Reading side-chain swaps in a nanobody against a DUF4174 protein

The target is a DUF4174 domain-containing protein from Rhodobacterales. Its binding site combines helical segments and loops, with a leucine and tryptophan patch alongside polar and charged residues.

Target sequence: MTRILAFVLSALIPLSAMAQDTGATDAAPPLIQPATDMTLSGFLWLNRPVVVFADTPNDPRYIDQIAMLRAEAARLTERDVLVLTDTDPGARSPVRQKLRPRGFQIVLIDKDGTVALRRPSPQSVREITRSIDKTPLRQREVEERRAAPSE

Starting nanobody, numbered sequentially along its 124 residues: EVQLVESGGGLVKPGGSLRLSCAASGFTFSTYLSAWFRQAPGKEREFVSAISPGGNTNYADSVKGRFTISRDNAKNSLYLQMNSLRAEDTAVYYCAAVKDLFGSARDPENYDYWGQGTLVTVSS

Every structure and binding outcome here comes from computational prediction rather than measurement.

Initially, binder Leu33, Ala50, Ser52, Asn56, Asn58 and Ala105 gather around target Trp45, bringing in all three binding loops (CDR1, CDR2 and CDR3). Binder Asp100 and framework Asp61 form salt bridges with target Lys98 and Arg140, respectively. Each candidate makes one swap in the baseline, the best design so far, and only improvements carry forward.

Is F102A, in CDR3, an upgrade?

Result: No, more of a predicted sidegrade. Phenylalanine rests against target Lys98, which alanine only grazes, while binder Asn56 gains a hydrogen bond to the backbone of target Leu44. The ring seems dispensable, but the baseline keeps it.

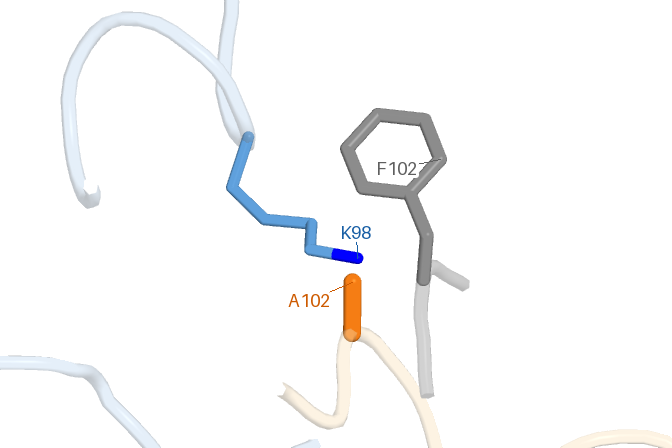
F102A beside target Lys98, with the old side chain gray, the new one orange and target residues blue. Only one of the repeated predictions is pictured each time, with dashes for its possible hydrogen bonds; some don't hold up in repeat predictions, and the text doesn't count them.

How would you categorise N58A, in CDR2: affinity-enhancing, affinity-reducing or affinity-neutral?

Result: Affinity-reducing, by prediction. Asparagine lies against target Trp45, and with alanine the binder cannot be placed reliably. A methyl group may be too short to support the tryptophan.

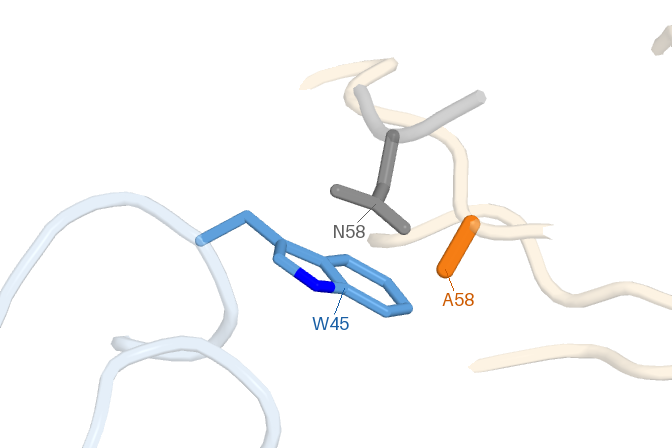
N58A beside target Trp45.

What would you expect from S104N, in CDR3?

Result: Expect much stronger binding; this becomes the baseline. Serine hardly reaches target Asp112, whereas asparagine hydrogen-bonds to both Asp112 and Thr114. Its longer amide side chain probably spans the gap to this polar loop. Target Leu44 also gains a backbone hydrogen bond from binder Asn56 and contact with binder Ala105.

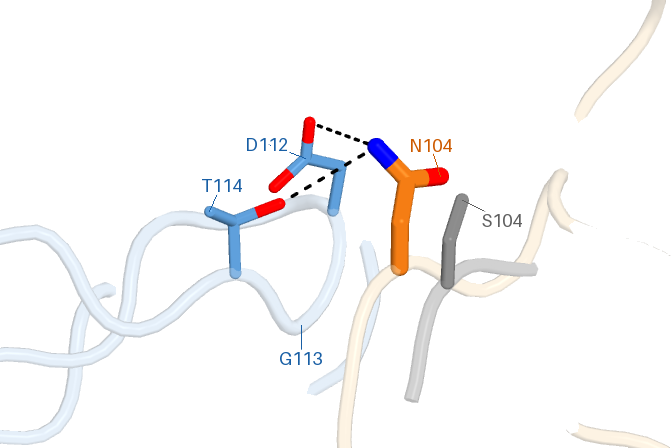
S104N with target Asp112, Gly113 and Thr114.

Would the CDR3 candidate D100T bind less well than the baseline?

Result: Yes, less well, as modelled. Aspartate contacts target Thr39 and Lys98, hydrogen-bonds to Ser41, and bonds to Lys98 through its own backbone. Threonine holds no consistent contact, suggesting that a branched, neutral side chain cannot replace the carboxylate.

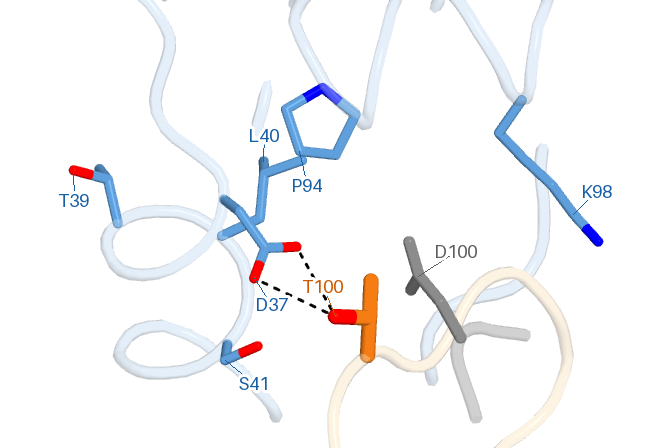
D100T with target residues including Thr39, Ser41 and Lys98.

Can you tell whether N56Y, in CDR2, improves or worsens binding?

Result: Neither; the prediction looks neutral. Tyrosine keeps contact with target Trp45 and adds Leu46, but gives up the hydrogen bond to Leu44. Binder Asp61 also loses its salt bridge. Extra packing may roughly offset the polar losses.

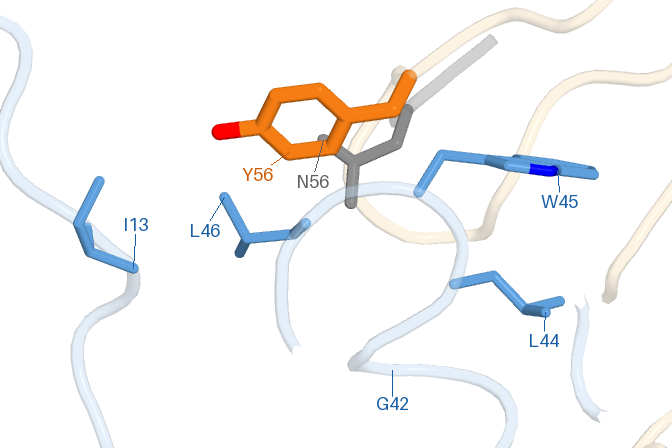
N56Y with target residues including Leu44, Trp45 and Leu46.

Would G103L, in CDR3, help or hurt the interaction?

Result: It is predicted to hurt badly. Glycine skims target Asp112, Gly113 and Thr114, and leucine leaves the binding arrangement uncertain. The loop may lack room for a side chain, or need a backbone shape that glycine adopts more easily.

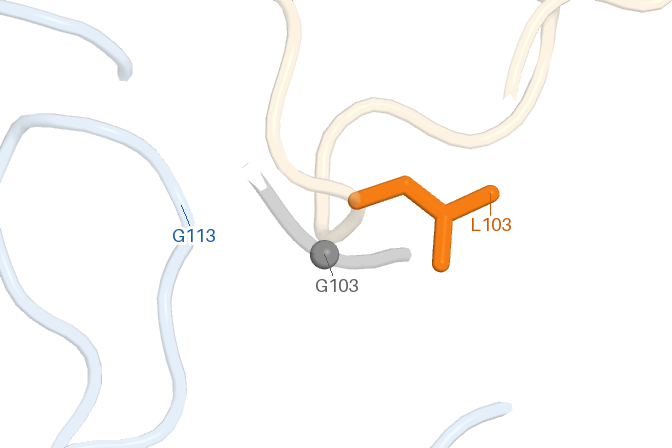
G103L laid onto the earlier design's pose, beside target Gly113.

Is N58F, in CDR2, an upgrade?

Result: No, a large predicted downgrade. Asparagine's contact with target Trp45 gives way to a complex that cannot be modelled dependably. Aromatic rings often pair well, but since alanine also fares poorly, this position may need asparagine's particular size and polarity.

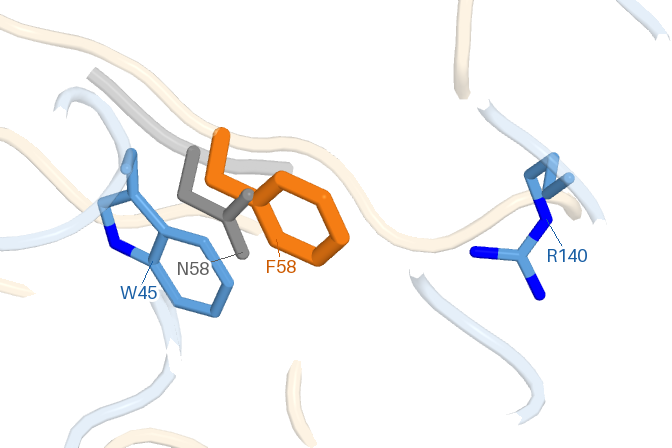
N58F with target Trp45 and Arg140.

Is D100S, in CDR3, affinity-enhancing, affinity-reducing or affinity-neutral?

Result: Affinity-reducing, as computed. Serine preserves the backbone hydrogen bond to target Lys98 but loses the Ser41 bond and the packing against Thr39 and Lys98. As with threonine, a hydroxyl seems a poor substitute for aspartate's charged hydrogen-bond acceptor.

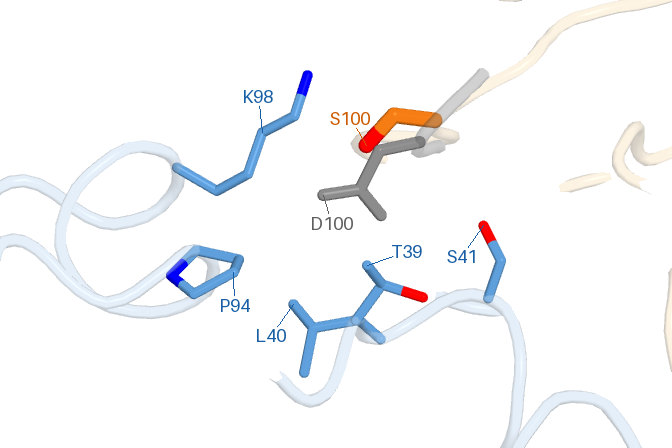
D100S with target residues including Thr39, Ser41 and Lys98.

What would you expect from N58A now that the baseline carries S104N?

Result: Expect much weaker binding. Removing the amide that lies against target Trp45 again leaves the binder without a trustworthy placement. The improved CDR3 apparently cannot compensate for this CDR2 loss.

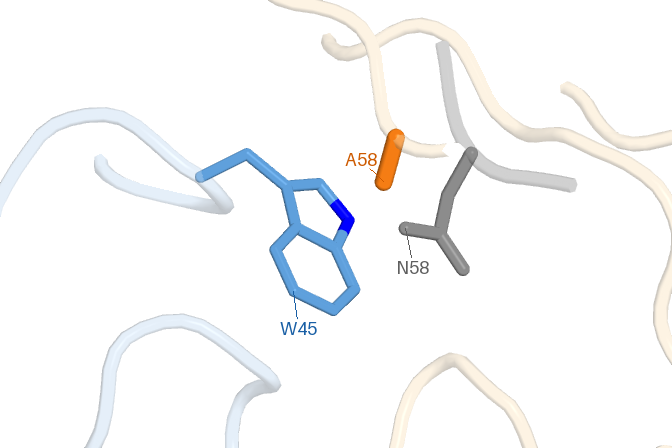
N58A beside target Trp45.

Would the CDR3 candidate N104L bind less well than the baseline?

Result: Yes, its predicted binding is weaker. Leucine touches target Thr114 but cannot make asparagine's hydrogen bonds to Asp112 and Thr114. Binder Ala105 loses its contact with target Leu44 and its backbone bond with Asp112, and binder Asp61 loses its salt bridge. Similar size without polarity seems insufficient.

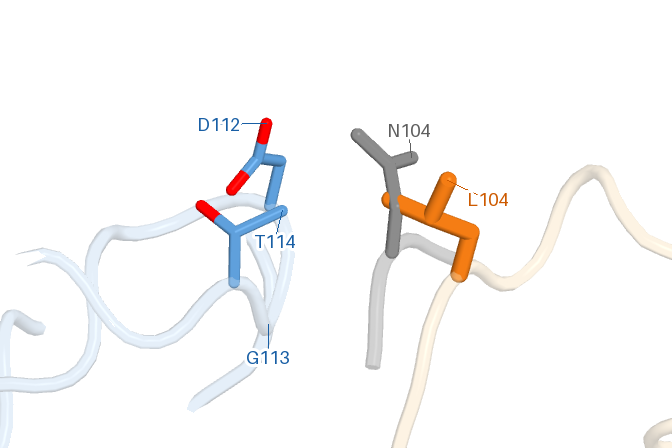
N104L with target Asp112, Gly113 and Thr114.

Does F102A improve or worsen binding on the baseline carrying S104N?

Result: It improves predicted binding and joins the baseline. Phenylalanine here leans on target Leu99, while alanine settles against Lys98. Binder Asp100 gains contact with target Leu40 and a bond to the Ser41 backbone, and binder Gly103 bonds backbone to backbone with target Gly113. The binder loses its Asp61 salt bridge and the bonds from Leu101 to target Ser41 and from Asn104 to target Thr114. Removing the ring may let CDR3 reseat. The same swap was neutral earlier, so its value appears to depend on its neighbours.

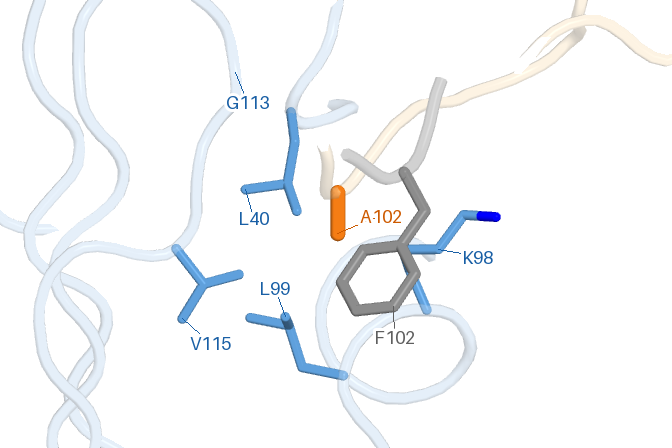
F102A with target residues including Lys98, Leu99 and Gly113.

Would S52E, in CDR2, help or hurt?

Result: Hurt, according to the prediction. Glutamate keeps serine's contact with target Trp45 and adds Leu44, and binder Leu101 regains its bond to target Ser41. However, binder Asn56 loses its bond to target Leu44, and binder Ala105 leaves target Trp45. A longer, charged side chain probably disturbs this hydrophobic patch.

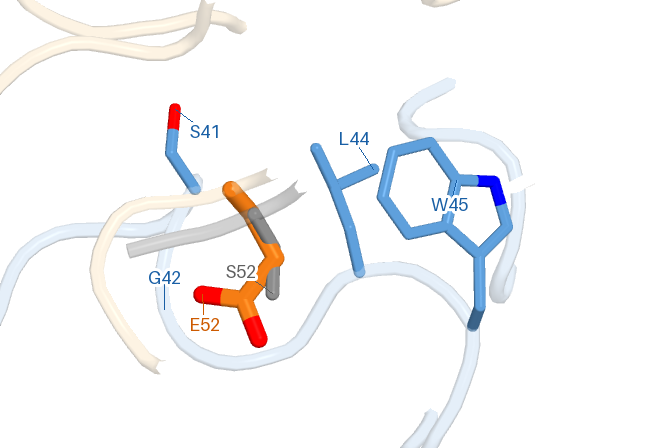
S52E with target Ser41, Gly42, Leu44 and Trp45.

Is A105G, in CDR3, an upgrade?

Result: No, a steep downgrade in modelled binding. Glycine retains the backbone bond with target Asp112 but loses alanine's packing against Leu44 and Trp45. Although binder Leu101 recovers its bond to target Ser41, binder Asp100 and Gly103 lose their links to target Leu40 and Gly113, respectively. The methyl group likely both fills space and steadies the loop.

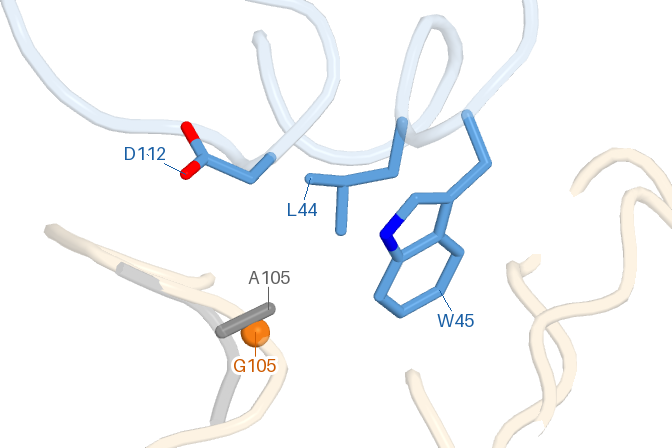
A105G with target Leu44, Trp45 and Asp112.

How would you categorise N104Y, in CDR3: affinity-enhancing, affinity-reducing or affinity-neutral?

Result: Strongly affinity-reducing, by prediction. In this baseline asparagine only brushes target Asp112, Gly113 and Thr114, yet tyrosine yields no convincing complex. Those faint contacts do not explain the drop; the ring may simply be too large.

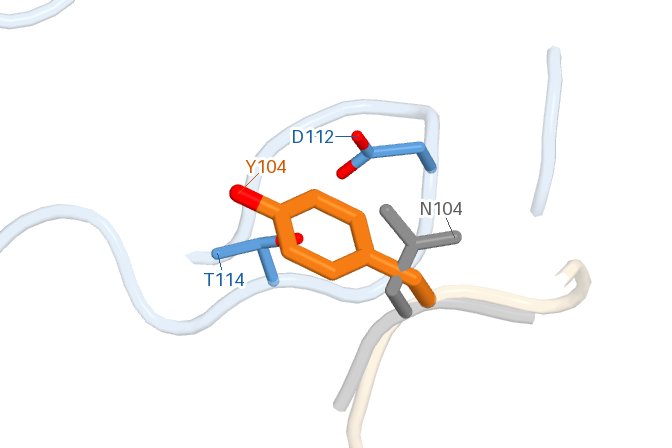
N104Y laid onto the earlier design's pose, with target Asp112 and Thr114.

What would you expect if L101V were applied to CDR3?

Result: Expect stronger binding; the swap enters the baseline. Leucine sits loosely near target Leu40, Ser41, Leu44 and Lys98, whereas valine nestles against Ser41. Its shorter, branched shape may fit this surface better.

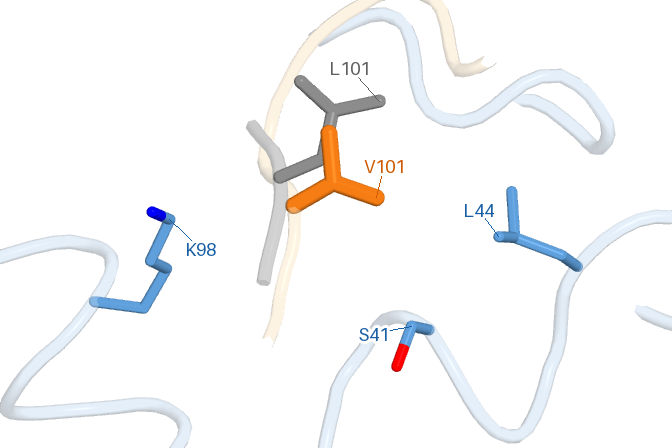
L101V with target Ser41, Leu44 and Lys98.

Would the CDR2 candidate P53S bind less well than the baseline?

Result: No, about as well in the prediction, so proline stays. Serine trades proline's packing against target Ser41 and Gly42 for a hydrogen bond to the Gly42 backbone. Binder Ser52 gains contact with target Leu44, while binder Asp100 loses a bond to target Ser41. The changes appear to cancel.

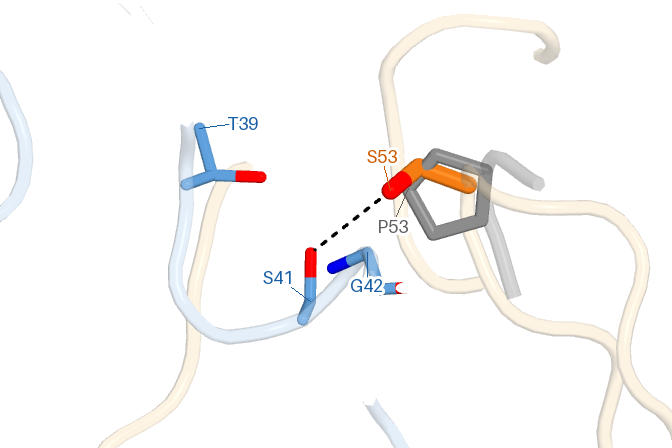
P53S with target Thr39, Ser41 and Gly42.

The best design overall combines L101V, F102A and S104N. It has a confidently modelled interface and is predicted to bind far better than the start.

Final sequence: EVQLVESGGGLVKPGGSLRLSCAASGFTFSTYLSAWFRQAPGKEREFVSAISPGGNTNYADSVKGRFTISRDNAKNSLYLQMNSLRAEDTAVYYCAAVKDVAGNARDPENYDYWGQGTLVTVSS

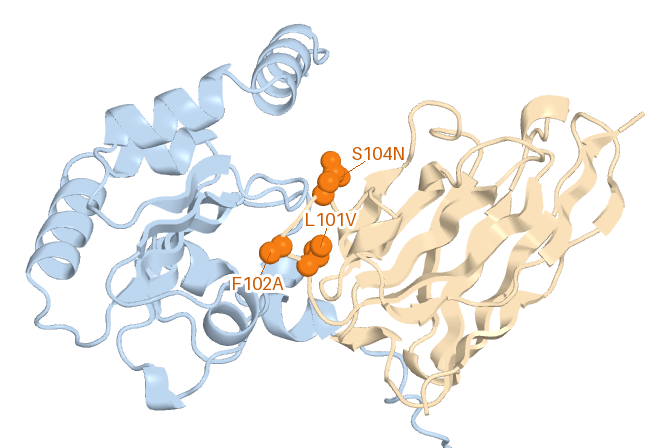
The final complex, with the target pale blue, the binder pale orange and the side chains changed by L101V, F102A and S104N as orange spheres.

The predictions favor a binder that surrounds target Leu44 and Trp45 with small and medium side chains. Binder Leu33, Ala50 and Ser52 line this patch, where the Asn58 amide and Ala105 methyl appear especially important. In CDR3, they favor aspartate at 100 for hydrogen bonds around target Ser41, compact valine and alanine at 101 and 102, and glycine at 103 with asparagine at 104 beside the target's Asp112 loop.

The binder tolerates serine at 53 and tyrosine at 56, without predicted gain. The swaps to avoid, by these predictions, put bulky hydrophobic side chains at 103 or 104, glutamate at 52, serine or threonine at 100, alanine or phenylalanine at 58, or glycine at 105.